Biochemist: The target is a bacterial GIY-YIG nuclease family protein: MTPATPPEGLRRALAHAGLEAALPGPGDLDLLPGTAGAYALILNLEHGVRVDRPPSAAGTLPEGWYVYAGSARGPGGIRARLARHFRTEKRPHWHIDQLTCAPGVRLWGSPAPDIRECDLVAKMSRLESFRTALPGFGSSDCRTCKGHLLVWEAKAGPSAAVRGI

The starting nanobody, numbered sequentially along its chain, is: QVQLQESGGGLVQAGGSLRLSCAASAASFEINLMGWYRQAPGKERAAAAAATSLGLLLAADSVKGRFTISRDNAKNTVYLQMNSLKPEDTAVYYCAAHVLRGGYYEYWGQGTQVTVSS

Backbone model:
Amino acid sequence: MTPATPPEGLRRALAHAGLEAALPGPGDLDLLPGTAGAYALILNLEHGVRVDRPPSAAGTLPEGWYVYAGSARGPGGIRARLARHFRTEKRPHWHIDQLTCAPGVRLWGSPAPDIRECDLVAKMSRLESFRTALPGFGSSDCRTCKGHLLVWEAKAGPSAAVRGI
Amino acid sequence: QVQLQESGGGLVQAGGSLRLSCAASAASFEINLMGWYRQAPGKERAAAAAATSLGLLLAADSVKGRFTISRDNAKNTVYLQMNSLKPEDTAVYYCAAHVLRGGYYEYWGQGTQVTVSS
């Protein structure tokens, strides 16, 4: 059985935000920046996943493709944070761990060191193929974003089409 | 199917410079990442630097400030400018290409020896 990989439409949508779903591949962790900055997780959910925390952003996520925007500020920066997200066996700490530790979830990551987390979300949200998956999730420090977890929905027509403002 | 042709390795004195190049041929599709990986004697192969098709440039901490990667998408070629070389940079340097097209595919060059003498 060949594991799912990001669809071409999703990869094109991510590219409009400067993101690369192919990074990191296996063995590429050393290439990630060790400095602070924003990043994206690309998640494939093979099954529905229940999210209970925070209570204000609780819900059930159907199977599909999702993108989560976060920031790393601690030791080891983006590299350490993404490496931790890629481990499936870890003690949960962040709300996103409900997804990264869930059965049937596969992850990819992209550094985004030159853009703020909220601006990354805004950039992706302009695309018709993205919408907010859980309002309020991951956005406690942001006044403008509906949430920092987006669902990707394949569309007829250009996958990177921009919606009106 | 991607074929990778590496060049530019050799013997150099510590403090010196080398420029590696790697051209991908026979590719009719996007190569999402091209990069350089190195294997020193007795060690596992490790990433040194990579460039994505969108222009994202990445480098391992051990080479930052000394190695500069660049990529010419029109030629499907990646370059590694190696400056301030140290004996610990001695390794076989492999070019690799990663492709996401209906699956995950890795293509590897034959490797080129870089030897830095003290």

Structural biologist: All the structures and binding effects here come from computation, not measurement.

Biochemist: What does His98 to Lys, in the nanobody's CDR3, do?

Structural biologist: This variant is expected to be a stronger binder. Histidine only grazes the target's Asp28, whereas lysine forms a salt bridge with it, probably thanks to its longer reach and more dependable positive charge. Lys98 joins the running best.

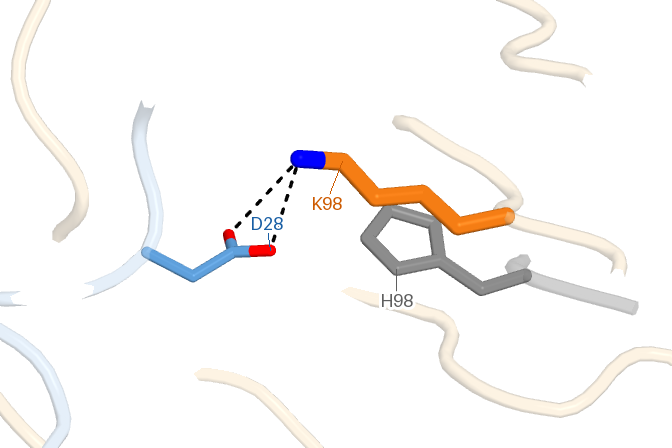
His98 to Lys beside target Asp28, with the old side chain gray, the new one orange and target residues blue. These views use one predicted model apiece and draw its polar contacts as dashes; the discussion ignores those that don't recur across predictions.

Biochemist: And Leu57 to Gly, in CDR2?

Structural biologist: It comes out behind in the prediction, so Leu57 stays. Neither residue holds a steady contact with the target, and hydrogen bonds actually appear elsewhere, to target Glu20 and Arg11. The contacts don't explain the loss, though glycine might loosen the loop.

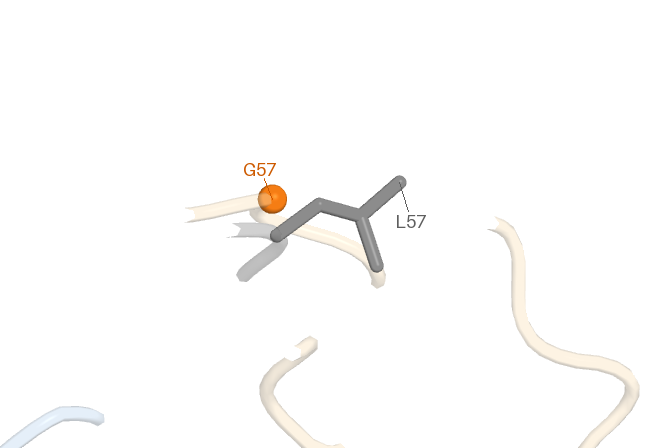
Leu57 to Gly, with no target residue near enough to draw.

Biochemist: How does Leu100 to Asn fare in CDR3?

Structural biologist: It is predicted to be very harmful. Leucine rests against the target's Thr5 and Ala22, while the asparagine variant cannot be placed reliably on the target. A polar amide is presumably a poor replacement for that nonpolar contact.

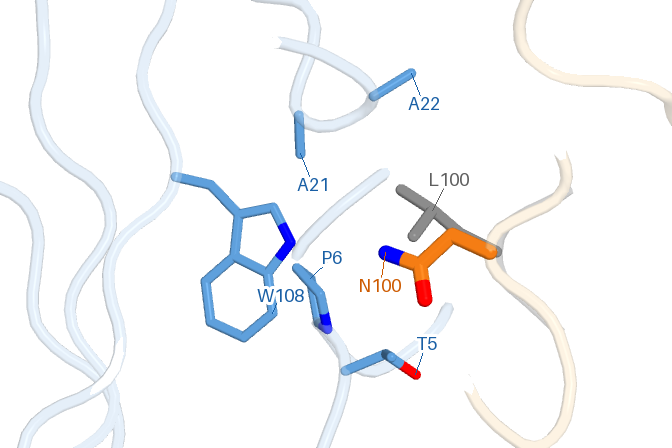
Leu100 to Asn, overlaid on the earlier pose, with target Thr5, Pro6, Ala21, Ala22 and Trp108.

Biochemist: What about Ala50 to Leu in CDR2, together with Leu100 to Phe?

Structural biologist: The pair falls far behind in the prediction. In the running best, Ala50 brushes target Leu31 and Leu100 meets target Thr5 and Ala22; the variant has no trustworthy docked position. Both substitutions add bulk, so crowding is plausible, but neither can be blamed individually.

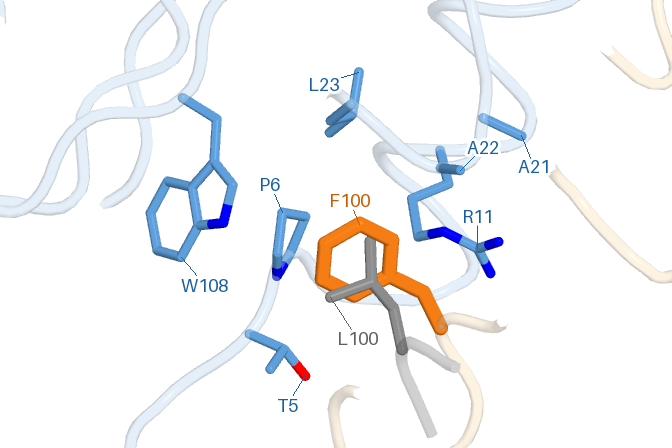
Leu100 to Phe among target Thr5, Pro6, Arg11, Ala21, Ala22, Leu23 and Trp108.

Biochemist: And Leu100 to Ser on its own?

Structural biologist: That variant is expected to be a much weaker binder. Serine keeps target Thr5 but loses Ala22. In CDR2, Thr52 loses target Glu20 and Leu54 loses target Ala15, although Leu56 picks up target Ala21. Taken with asparagine, this suggests that position 100 needs a nonpolar side chain with leucine's reach.

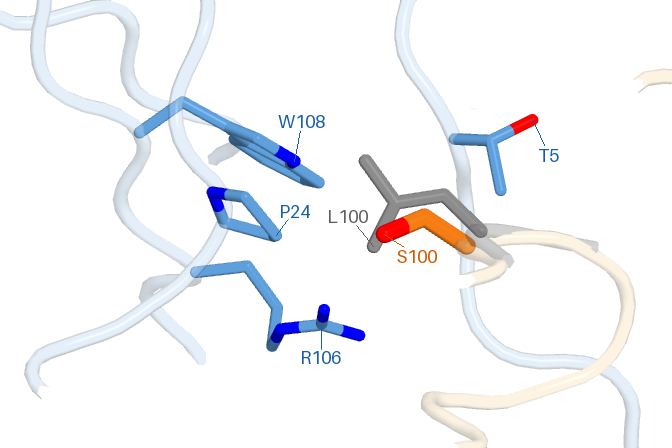
Leu100 to Ser, with the old binder overlaid on the new pose, near target Thr5, Pro24, Arg106 and Trp108.

Biochemist: What happens with Leu54 to Pro, in CDR2?

Structural biologist: The substitution is predicted to be harmless, without being an improvement. Proline retains leucine's contacts with target Ala15 and Glu20 and adds Gly18, while the binder's Leu100 gains a backbone hydrogen bond to target Arg11. Either nonpolar shape seems acceptable, and the running best keeps Leu54.

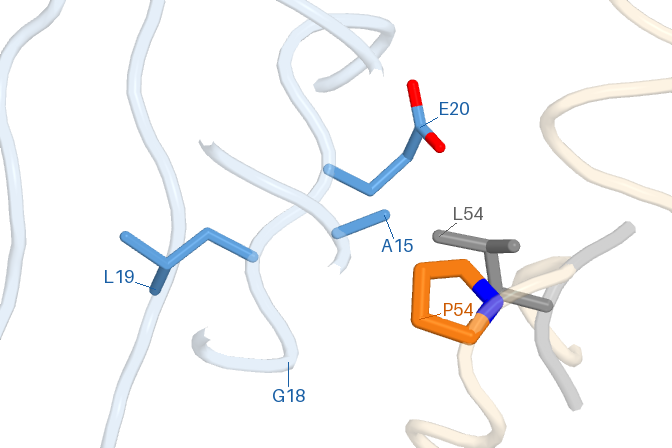
Leu54 to Pro beside target Ala15, Gly18, Leu19 and Glu20.

Biochemist: And Leu56 to Phe, in the same loop?

Structural biologist: It comes out about level in the prediction and isn't kept. Leucine just skims target Pro111, whereas the ring lies against target Ala15, Gly18, Leu19 and Glu20. However, the binder's Leu54 gives up Ala15 and Glu20 for target Arg11, and its Glu30 approaches the like-charged target Glu8. The gains and losses may simply cancel.

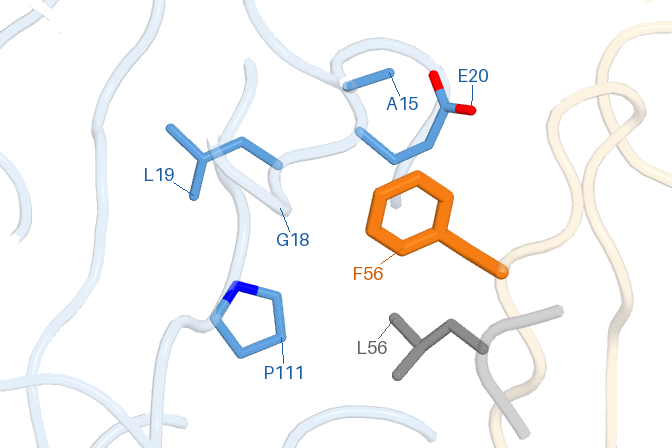
Leu56 to Phe with target Ala15, Gly18, Leu19, Glu20 and Pro111.

Biochemist: Suppose Leu56 to Phe comes with Tyr104 to His, in CDR3?

Structural biologist: Together they are predicted to be neutral, and neither is carried forward. Phe56 again takes over target Ala15 and Glu20 from Leu54. Tyr104 has only glancing contact with target Thr5 and Asp28, and histidine retains just the former. The binder's Leu100 adds a backbone hydrogen bond to Thr5, with no evident net benefit.

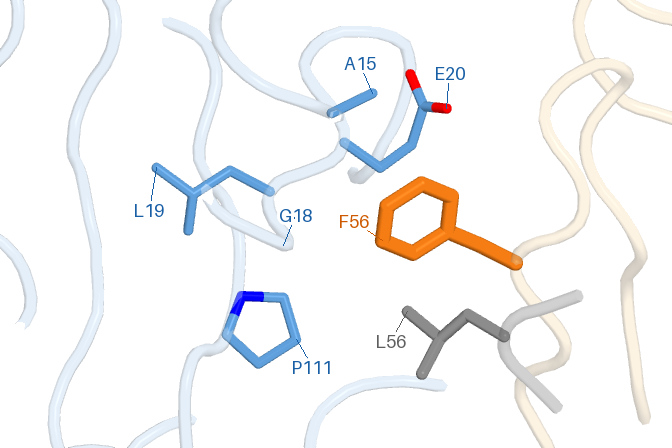
Leu56 to Phe in the double variant, near target Ala15, Gly18, Leu19, Glu20 and Pro111.

Biochemist: How about Thr52 to Trp, in CDR2?

Structural biologist: This one comes out ahead in the prediction. Threonine contacts target Glu20, and the broad indole covers Ala22 as well. Nearby, the binder's Leu54 gains a backbone hydrogen bond to Glu20, Leu56 settles against that same residue, and Leu58 reaches target Pro111. The loop appears better seated, and the running best now carries Trp52 and Lys98.

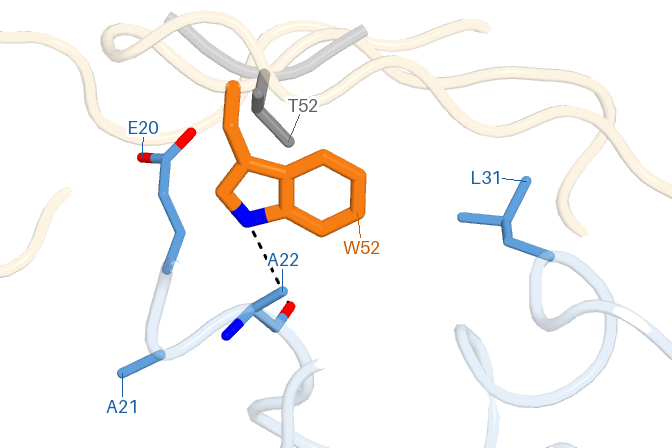
Thr52 to Trp beside target Glu20, Ala21, Ala22 and Leu31.

Biochemist: What does Asn32 to Tyr do in CDR1?

Structural biologist: A much weaker binder is expected. Asparagine lightly touches target Arg11 and Glu20, while tyrosine finds no lasting partner. The binder also loses a salt bridge from Glu30 to target Arg11, along with the Leu56 and Leu58 contacts just gained. New contacts from Ser53 to target Glu20 and from Trp52 to target Pro111 apparently can't compensate. The large ring may disturb how the loops sit.

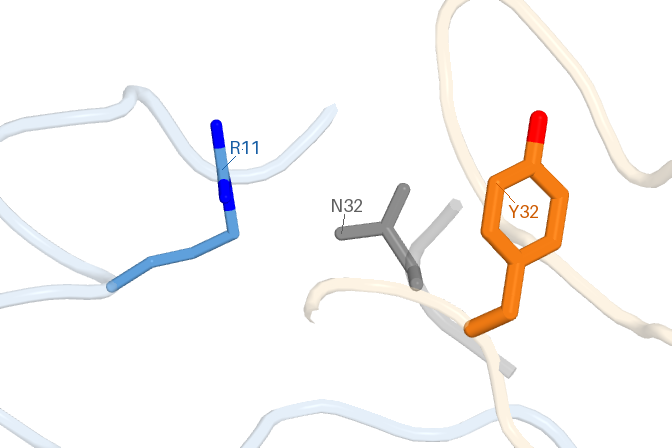
Asn32 to Tyr near target Arg11.

Biochemist: And next door, Leu33 to Val?

Structural biologist: It is predicted to be harmless, but isn't adopted. In this running best, neither leucine nor valine stays in contact with the target, so shortening the side chain seems to cost little.

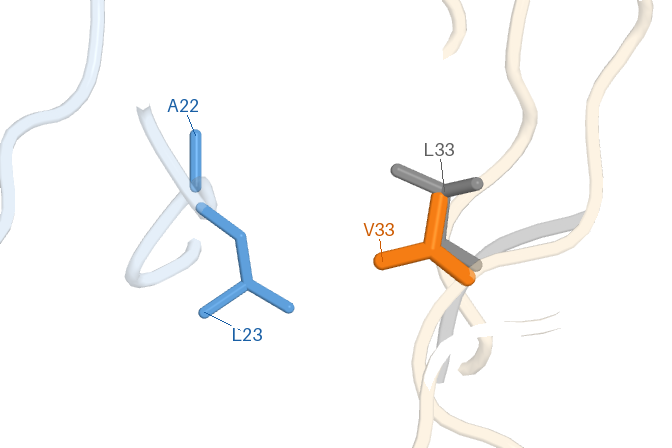
Leu33 to Val with target Ala22 and Leu23.

Biochemist: Back in CDR3, what about Tyr104 to Ile?

Structural biologist: The prediction has it roughly even with the running best, which keeps tyrosine. A faint contact with target Thr2 gives way to faint ones with target Leu23 and Arg106. As with histidine, this suggests a peripheral position that tolerates different side chains.

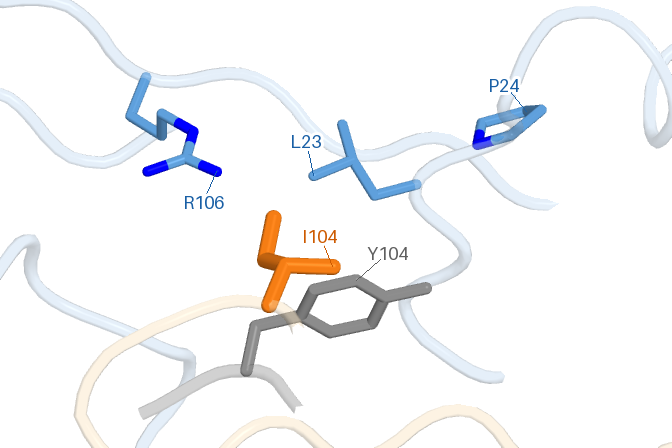
Tyr104 to Ile near target Leu23, Pro24 and Arg106.

Biochemist: How does Glu30 to Ser, in CDR1, turn out?

Structural biologist: The variant is expected to be a weaker binder. Glutamate forms a salt bridge with target Arg11, although it also sits near the negatively charged target Glu8. Serine has no stable contact with either. In this Trp52 design, the attraction seems to be worth more than relief from the repulsion.

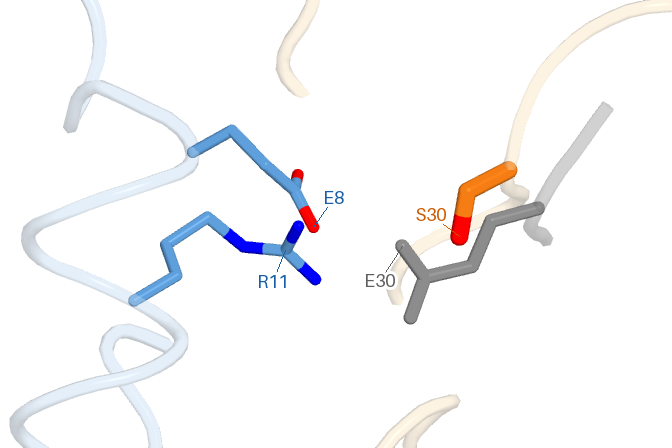
Glu30 to Ser with target Glu8 and Arg11.

Biochemist: And Leu58 to Asp, in CDR2?

Structural biologist: That is predicted to be severely harmful. Leucine nestles against target Leu31 and Pro111, and with aspartate no dependable complex emerges. Burying a carboxylate against such a hydrophobic patch would cost it its surrounding water, which is a likely explanation.

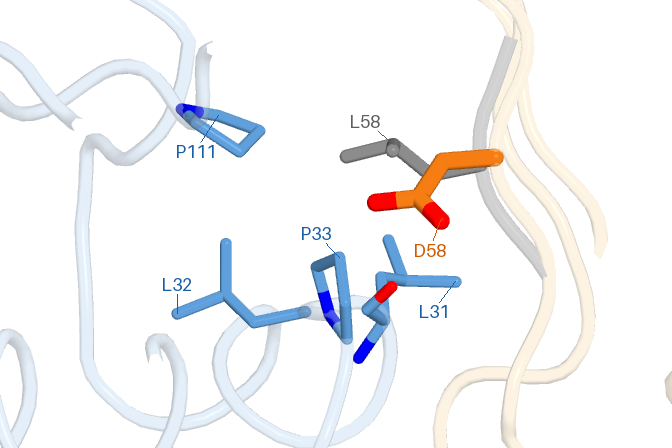
Leu58 to Asp, overlaid on the earlier pose, with target Leu31, Leu32, Pro33 and Pro111.

Biochemist: What if Glu30 to Ser is combined with Leu33 to Val?

Structural biologist: The combination comes out behind in the prediction. Ser30 again gives up the salt bridge to target Arg11, and position 33 has no steady contact before or after. Given the two single variants, the serine probably accounts for the loss.

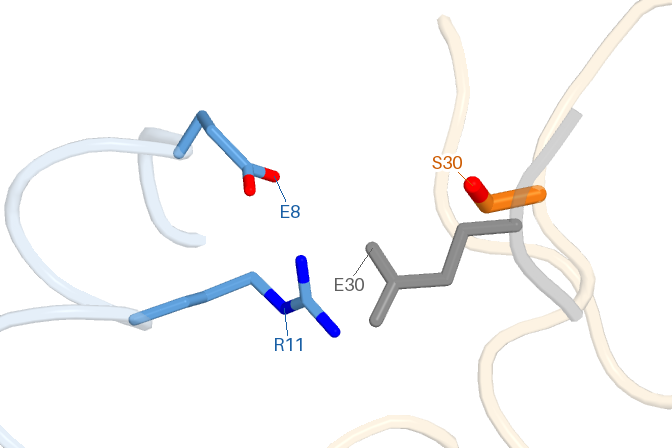
Glu30 to Ser in the variant with Val33, near target Glu8 and Arg11.

Biochemist: And Glu30 to Ser with Trp52 to Thr?

Structural biologist: This variant is expected to be a stronger binder, and it becomes the running best. The binder shifts on the target. Ser30 loses both the bridge to target Arg11 and the closeness to Glu8, while Thr52 keeps target Glu20 but not Ala22. Leu54 and Leu56 let go of Glu20, and the binder's Asn32 now hydrogen-bonds to it and lies against both it and Ala22.

Serine is predicted to be harmful alongside Trp52, and Thr52 trails Trp52 alongside Glu30, so the two substitutions seem to depend on each other. Perhaps together they allow Asn32 to move in.

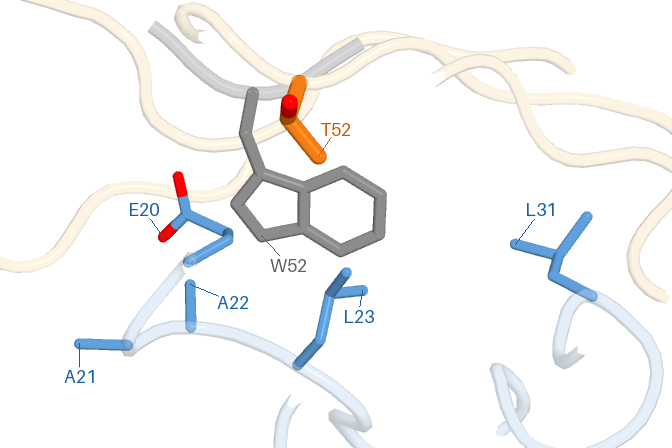
Trp52 to Thr with target Glu20, Ala21, Ala22, Leu23 and Leu31.

Biochemist: What does Leu33 to Val do in this background?

Structural biologist: Here it is predicted to be very harmful. Both side chains contact target Leu23, but with valine, the binder's Asn32 loses its hydrogen bond to target Glu20 and its packing against Glu20 and Ala22. Leu54 regains Glu20, apparently to little avail. Leucine may hold CDR1 in place now that this loop engages the target, a role it seems not to have in the Trp52 design.

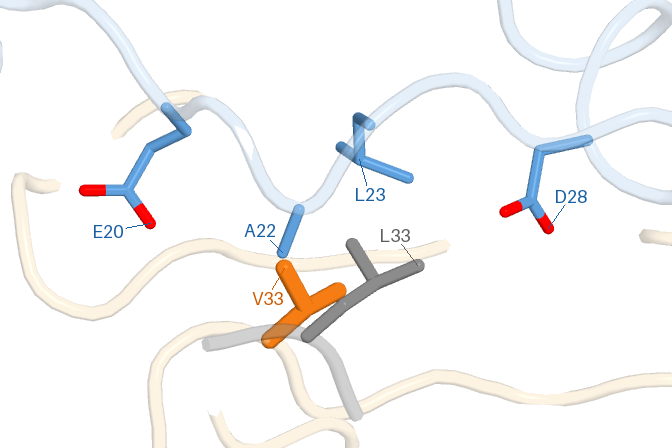
Leu33 to Val with target Glu20, Ala22, Leu23 and Asp28.

Biochemist: Which design is best overall?

Structural biologist: The one that differs from the start by Glu30 to Ser and His98 to Lys, with position 52 back at threonine. It comes out far ahead of the start in the prediction, and its interface is modelled with confidence.

Its sequence is: QVQLQESGGGLVQAGGSLRLSCAASAASFSINLMGWYRQAPGKERAAAAAATSLGLLLAADSVKGRFTISRDNAKNTVYLQMNSLKPEDTAVYYCAAKVLRGGYYEYWGQGTQVTVSS

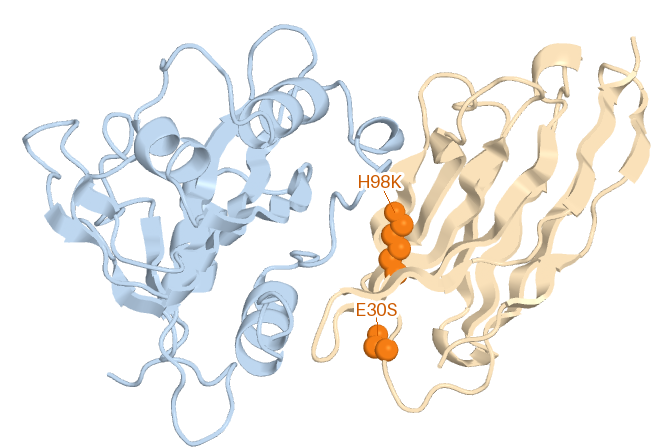
The final complex, with the target pale blue, the binder pale orange and the side chains that differ from the start as orange spheres.

Biochemist: So what does this target want from a binder?

Structural biologist: The predictions favor nonpolar contacts supported by a few well-placed polar ones. The binder's Leu100 lies against target Thr5, Pro6, Arg11, Ala21 and Ala22, Leu58 covers target Leu23 and Leu31, and Leu33 also meets Leu23. All three fare best as leucine in the final design or its forerunners. Positions 54, 56 and 104 look more forgiving.

Target Asp28 favors a positive partner, Lys98, and also hydrogen-bonds to framework Tyr37. Target Glu20 suits a compact hydrogen-bond donor, Asn32, while framework Asp61 pairs with target Arg79. Positions 30 and 52 are best chosen together, with serine and threonine the preferred pair.

The predictions argue against polar residues at 100, a negative charge at 58, a bulky ring at 32, glycine at 57, enlarging 50 and 100 together, and shortening Leu33 once Asn32 engages the target.